# A minibinder against a DUF952 domain-containing protein

The surface this binder covers, on a DUF952 domain-containing protein from Solanaceae, combines histidines and aromatic rings with short helices and a partly polar loop. The 71-residue binder meets it with its second and third helices and the loop between them.

Target sequence: MTEREGADVSEELVYRISTMEEWELMQKTGSTFGGDLDRTTGFIHLSKLDQVQPTLLNFFLNVKDDLYLLQIDAKKLGNGLVYEAVGDTNVFPHFYGPSWSFSPLPLDTVIKGEKLVVSDGKFVCSMLS

Starting binder sequence: QSEAELIEELIEYLIKVFKELRKKGVSRREARKEVKKMMKEFFKRNGIVVNDYQFYELLFYVLAKAKRAMQ

Predicted complex (target, then binder):
């Protein structure tokens, strides 16, 4: 029997904010290496549900490409899913390959992708209610 | 003093720190680790909530500015 031994970070779902180009290529090739930031940092940036709207508003409001929200099965990411802090209270899900390598996010971890639409200064899709 | 002004002051300070570390012979990788650590502690100390994308873009902005200034 395995007992919980630390901070509980077990979200069942994590999210990827993706451009249309990234999402289309991912569907064609089976995975994504993300964008420039992901390649620079060496991991795929993901979000918890409650982090999605703030991230979109602070970072993606002026992006010209259509955006998609990808809902991801956290269990399928396995040990590659790591929650890392950028401050005292903000932990964000990051996806790594084996031995902290940069590995692409597999399409088969994606439950669904939905187009994000801007309405009244906010991003909207069914996953954000 | 606004949160934005605090962040601007932090950026200018960290650029100087990175440059000083590099001049002392600290590797680029280790200087980046130190600046990242200082940035995290600053946000924690000042109660500034920052998201993941903002944090890493600020970090790499500092590194890019420090590289340009050392030329």
């Amino acid at each position: 029997m395995t007992e919980r031994e630390g901070a509980d970070v077990s979200e069942e779902l994590v999210y990827r904010i993706s451009t249309m180009e990234e999402w289309e290529l991912m569907q064609k090739t089976g995975s994504t290496f993300g964008g420039d930031l992901d390649r620079t940092t060496g991991f795929i940036h993901l979000s918890k549900l409650d982090q999605v709207q703030p991230t979109l508003l602070n970072f993606f409001l002026n992006v010209k490409d259509d955006l998609y929200l990808l809902q991801i099965d956290a269990k399928k990411l396995g040990n590659g899913l790591v929650y890392e802090a950028v401050g005292d209270t903000n932990v964000f899900p990051h996806f790594y390959g084996p031995s902290w390598s940069f590995s692409p996010l597999p399409l088969d971890t994606v439950i669904k992708g939905e187009k994000l639409v801007v309405s009244d200064g906010k991003f909207v899709c069914s996953m954000l209610s | 003093q606004s949160e934005a002004e605090l962040i601007e002051e932090l950026i200018e300070y960290l650029i100087k720190v990175f440059k000083e570390l590099r001049k002392k012979g600290v590797s680029r990788r280790e200087a980046r680790k130190e600046v990242k650590k200082m940035m995290k502690e600053f946000f924690k100390r000042n109660g500034i909530v920052v998201n993941d994308y903002q944090f890493y873009e600020l970090l790499f902005y500092v590194l890019a500015k420090a590289k340009r200034a050392m030329q």

All structures and binding effects here are model predictions, not experimental findings. Each step makes one or two swaps in the parent sequence, the best design so far.

## The connecting loop and its flanking helices

The binder's K40, in helix 2, rests on target V86 and hydrogen-bonds to the backbone of A85, while its loop residue N51 hydrogen-bonds to target T55. Do K40->L and N51->Y damage predicted binding? They don't; it improves, and both swaps are kept. L40 stays against V86, and Y51 lies on target P54, N58, F59 and F92. The ring's broad contact may outweigh the lost hydrogen bonds, though neither swap is tested alone.

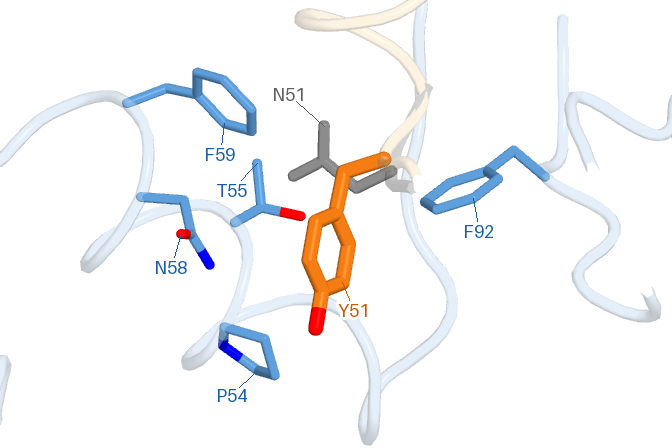
N51->Y beside target P54, T55, N58, F59 and F92, with the old side chain gray, the new one orange and target residues blue. These views use one predicted model apiece and draw its polar contacts as dashes; the text counts only contacts that most of the models share.

In the binder's loop, V50 grazes target V86, N90 and F92; in helix 3, F55 leans on V86. Would V50->S with F55->W make a stronger or weaker candidate? Far weaker, it seems, with no reliable predicted pose. Tryptophan may be too bulky, or serine too polar.

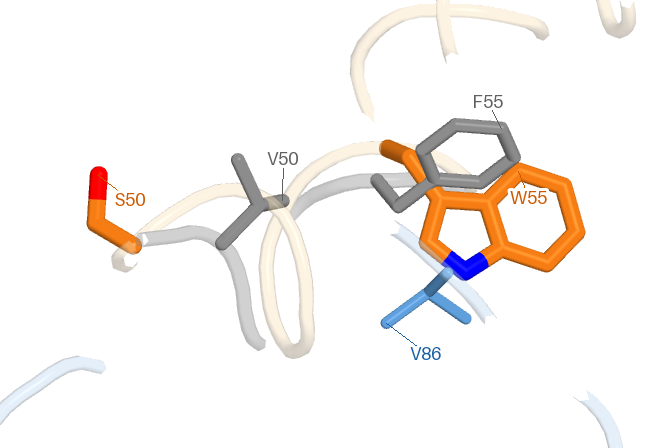
V50->S and F55->W near target V86, laid onto the earlier design's pose.

On helix 3, Q54 touches target F59, and Y56 lies against target T41, F43, H45 and H94. Is the design a worse binder after Q54->A and Y56->A? Yes, it is predicted to bind worse. A54 still reaches F59, but A56 touches only target L37, and neighbouring contacts rearrange. Alanine probably offers too little in place of the tyrosine, although the swaps are not separated.

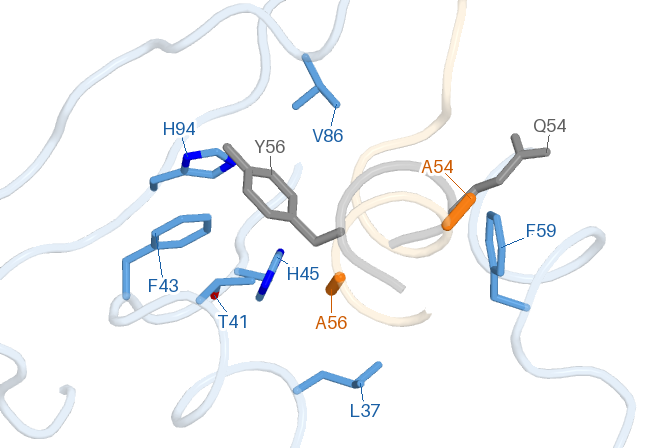
Y56->A and Q54->A with target L37, T41, F43, H45, F59 and H94.

What consequence do L40->F and Y56->N have, given that L40 sits on target V86 and Y56 beside the target's histidines? Predicted binding becomes much weaker, and no dependable pose emerges. Asparagine may fit the tyrosine's site poorly, or phenylalanine may crowd V86.

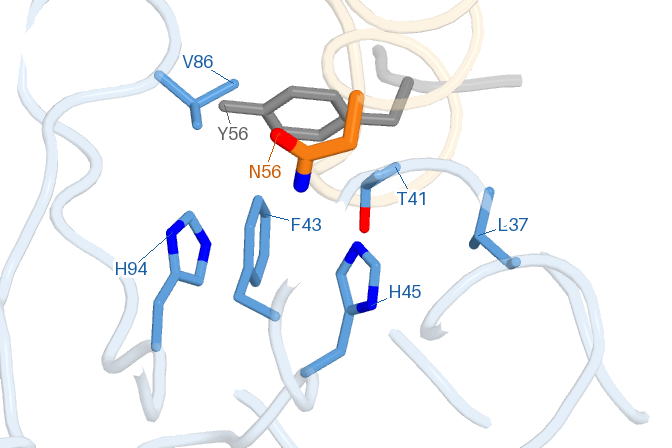
Y56->N among target T41, F43, H45 and H94.

Do V50->T and Y56->H, which alter the light loop contact near target N90 and the ring against target F43 and H45, weaken the interaction? Yes, severely in the prediction, which cannot place the binder with confidence. Keeping a ring at 56 is not enough in this pairing, but threonine could also be responsible.

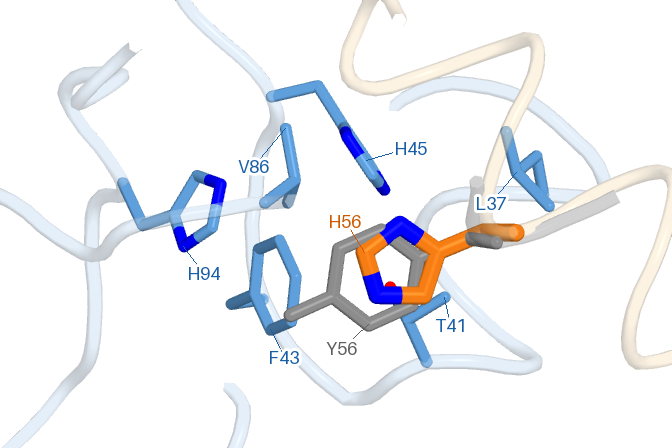
Y56->H among target T41, F43, H45 and H94.

The binder's loop residue V49 just brushes target N90, and F55 covers target V86. Do V49->S and F55->I harm predicted binding? They do; it suffers greatly, and the pose becomes uncertain. Both replacements of F55 have fared badly, hinting that its size and flat shape matter, but each comes with a second swap.

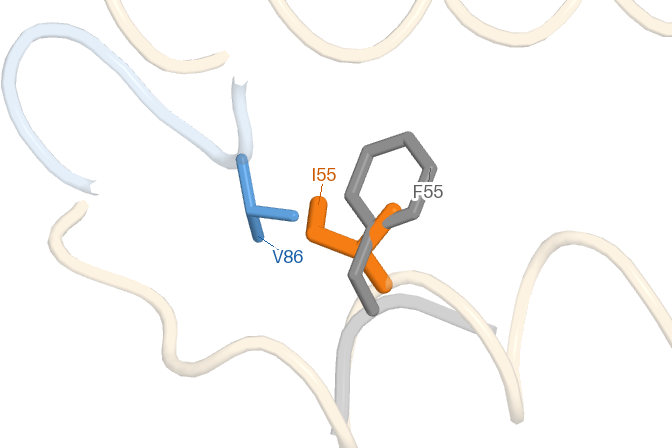
F55->I next to target V86.

D52, early in the binder's helix 3, hydrogen-bonds to target H45 and H94 and sits against F92; L40 touches target V86. Is the variant with L40->I and D52->K a stronger or weaker candidate? Much weaker, it seems, with no convincing modelled complex. Lysine is long, positive and unable to accept hydrogen bonds as aspartate does, making it the likelier cause.

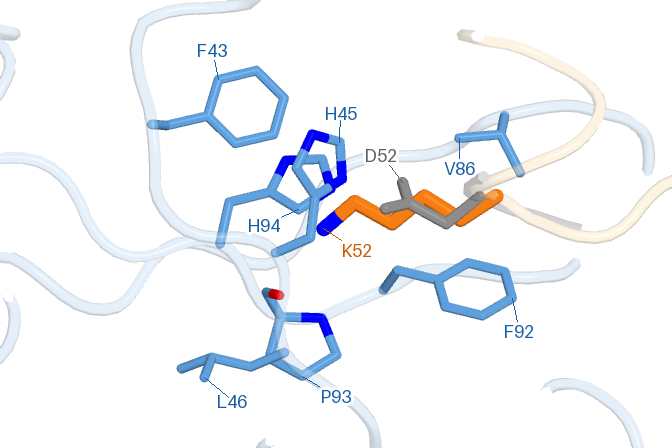
D52->K near target H45, F92 and H94, laid onto the earlier design's pose.

## Around the target's V86 and T40

V50 makes only glancing contact with target V86, N90 and F92. Does the design bind worse after V50->Y alone? Yes, predicted binding declines. Y50 forms a backbone hydrogen bond with target N90, but the binder's Y51 loses target N58. The large ring may shift the loop without finding useful packing.

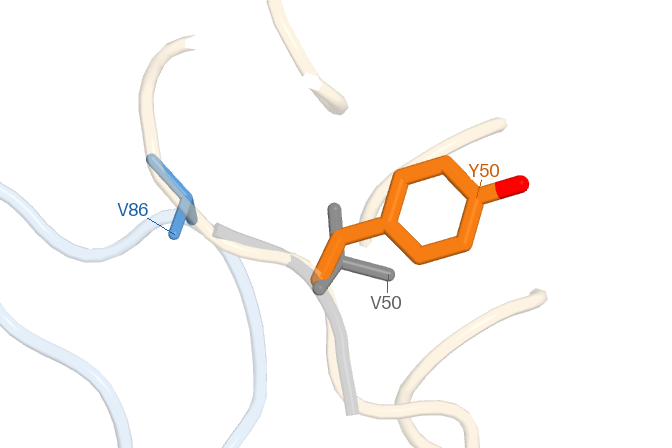
V50->Y near target V86.

What does L40->R do to binding, where the leucine presses on target V86? Binding is computed to weaken. R40 merely skims target A85, V86 and G87, so a flexible, charged side chain seems a poorer partner than leucine for this small nonpolar patch.

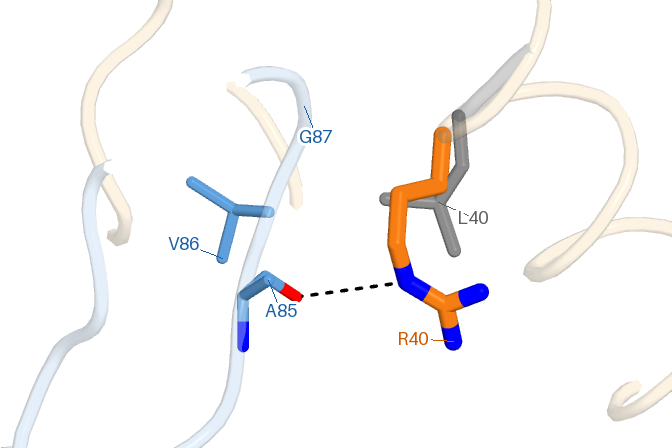
L40->R beside target A85, V86 and G87.

Further along the binder's helix 3, F60 rests on target T40 and T41. Does F60->V weaken the interaction? No, the predicted interaction tightens, and V60 joins the parent sequence. Valine touches only T40. Its smaller size may let the helix settle more comfortably, though the contacts alone do not explain the gain.

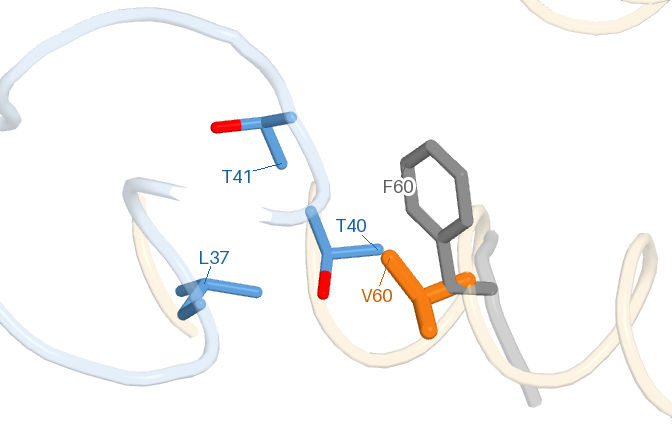
F60->V with target L37, T40 and T41.

## The histidine pair and the loop beside it

V49 lies at the edge of target N90, and D52 bonds to target H45 and H94. Do V49->N and D52->S damage predicted binding? They do, heavily, and no trustworthy pose remains. Serine may be too short to bridge the histidines, but this step cannot separate the swaps.

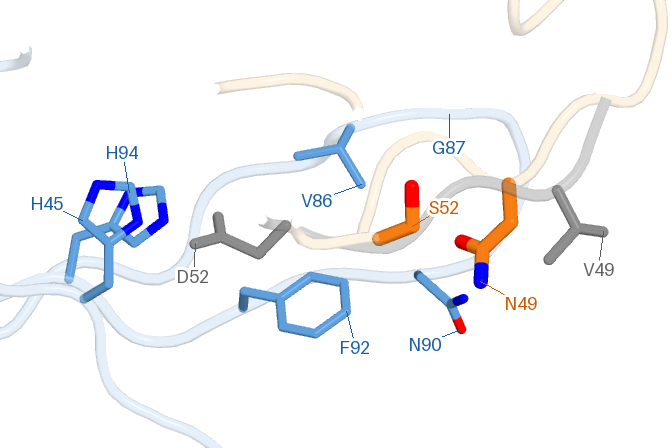
D52->S and V49->N near target H45, N90, F92 and H94, laid onto the earlier design's pose.

Would D52->S by itself, replacing only that partner of the target's histidines, give a stronger or weaker candidate? Far weaker, it seems, again without a credible predicted pose. This swap suffices to explain the previous result. A hydroxyl apparently cannot supply the carboxylate's reach or charge here.

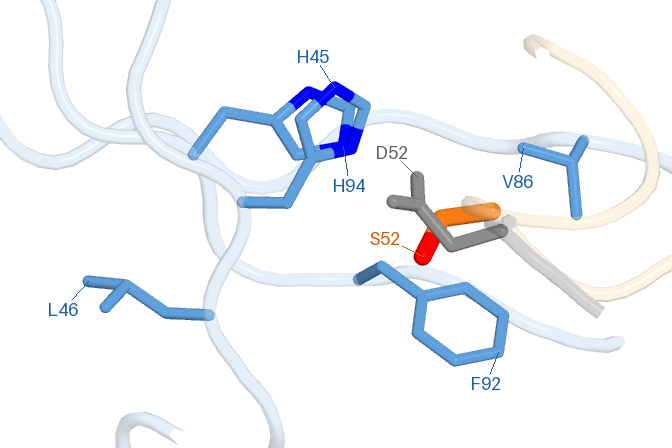
D52->S near target H45, F92 and H94, laid onto the earlier design's pose.

V49 hardly meets target N90, while E57, on helix 3, touches target L37. Is the design a worse binder after V49->N and E57->Y? No, it is predicted to bind better, and both swaps carry forward. N49 hydrogen-bonds to the backbone of target D88, T89 and N90, and the binder's I48 and V50 add backbone bonds to the same loop. Y57 covers target L37 and F59. A polar amide on exposed backbone and a ring on nonpolar side chains could each contribute.

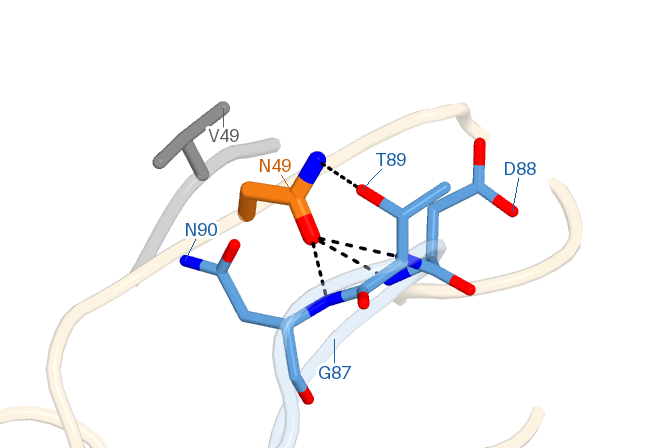
V49->N beside target G87, D88, T89 and N90.

## Helix 2 and the face of helix 3

K33, on helix 2, has no lasting contact with the target, whereas D52 holds target H45 and H94. What follows from K33->F with D52->S? Predicted binding becomes far weaker, with no settled pose. The missing aspartate probably accounts for this, so little is learned about F33.

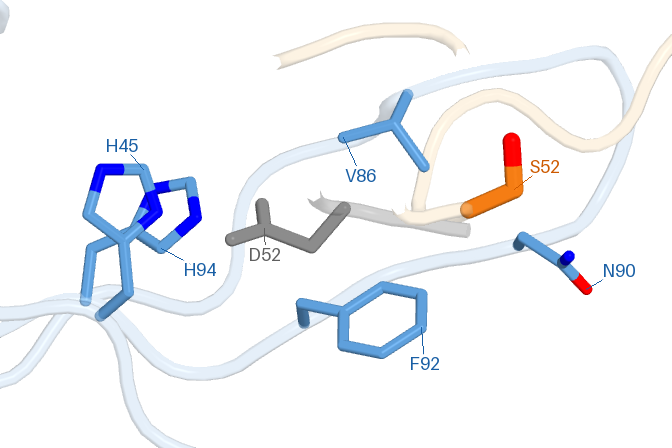
D52->S near target H45, N90, F92 and H94, laid onto the earlier design's pose.

R45, also on helix 2, makes no steady target contact, and Y56 now lies against target L37, T41, F43, H45 and H94. Do R45->E and Y56->S weaken the interaction? No, it is predicted to tighten greatly, and both enter the parent sequence. E45 stays clear of the target, while S56 touches target L37 and hydrogen-bonds to H45. The binder's R32 gains target T41, and its K36 and N49 bond to target Y96 and D88 respectively, as L40 leaves V86.

Serine may let the binder reseat while supplying a bond that alanine cannot make and that the larger asparagine and histidine may be ill shaped for. Those variants had different parents and accompanying swaps, however, and the charge reversal at 45 may also help.

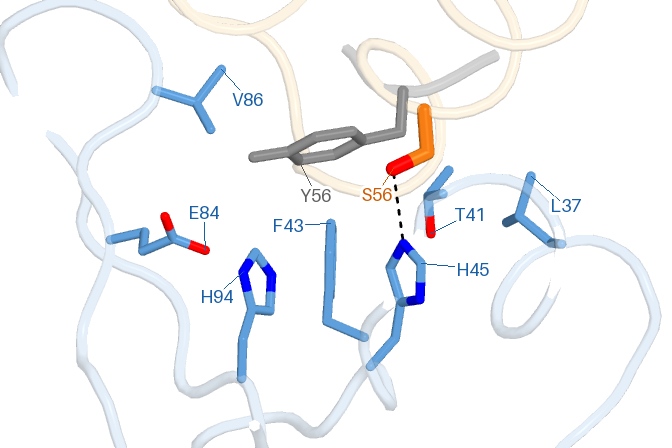
Y56->S among target L37, T41, F43, H45 and H94.

D52 now touches target F92 and bonds to H94, and Q54 rests on target F59. Do D52->S and Q54->T hurt predicted binding? They do, badly, leaving the pose unresolved. The aspartate still appears necessary in the reseated interface, and any effect of threonine is masked.

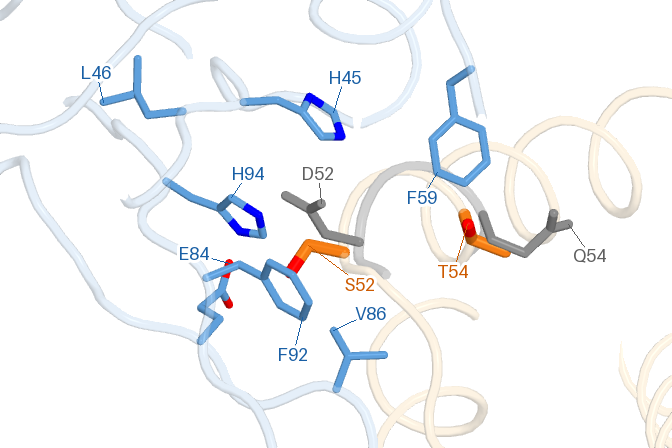
D52->S and Q54->T near target H45, F59, F92 and H94, laid onto the earlier design's pose.

On helix 2, K33 lacks a steady target partner and F43 only grazes target V86 and G87. Would K33->F with F43->L be a stronger or weaker candidate? Neither; it seems equivalent in the prediction, so the parent sequence stands. F33 reaches target W100, and L43 remains marginal. The binder's L40 regains V86 while its Y51 loses target T55, so small gains and losses may cancel.

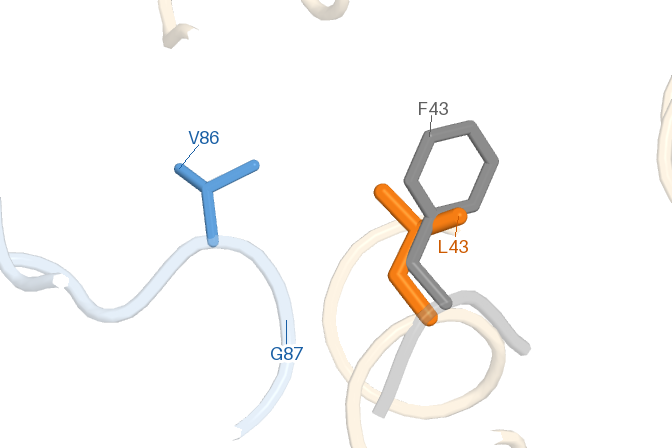
F43->L near target V86 and G87.

## The whole interface

The best design carries K40->L, R45->E, V49->N, N51->Y, Y56->S, E57->Y and F60->V. It is predicted to bind far better than the start, with a confidently modelled interface.

Final binder sequence: QSEAELIEELIEYLIKVFKELRKKGVSRREARKEVKKMMLEFFKENGINVYDYQFSYLLVYVLAKAKRAMQ

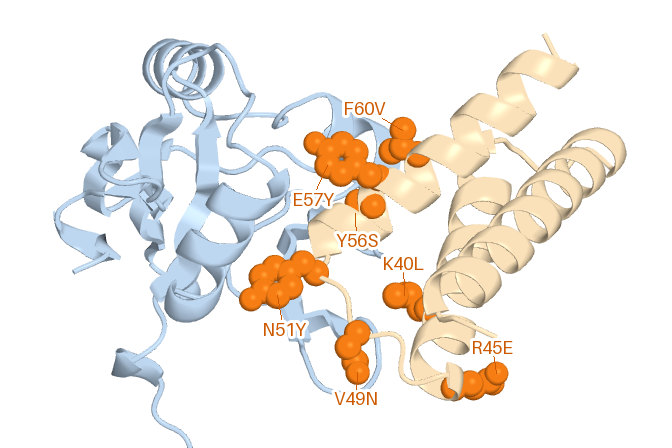
The final complex, with the target pale blue, the binder pale orange and side chains that differ from the start as orange spheres.

The predictions most clearly favor aspartate at binder position 52, bonded to target H94, with a small hydroxyl at 56 facing target H45. Around this polar centre they favor aromatic rings: Y51, Y53 and Y57 cover the target patch formed by L37, P54, T55, F59 and F92, and F55 covers target V86. Asparagine at 49 suits the target loop at D88 and T89, and compact valine at 60 suits target T40. From helix 2, R32 bonds to the backbone of target T40, and K36 pairs with target E84 and Y96, though neither is varied.

Above all, the predictions argue against replacing D52 with serine, and probably lysine. They also disfavor tyrosine at 50 and arginine at 40. More tentatively, because these come only in paired swaps, avoid tryptophan or isoleucine at 55 and alanine, asparagine or histidine at 56.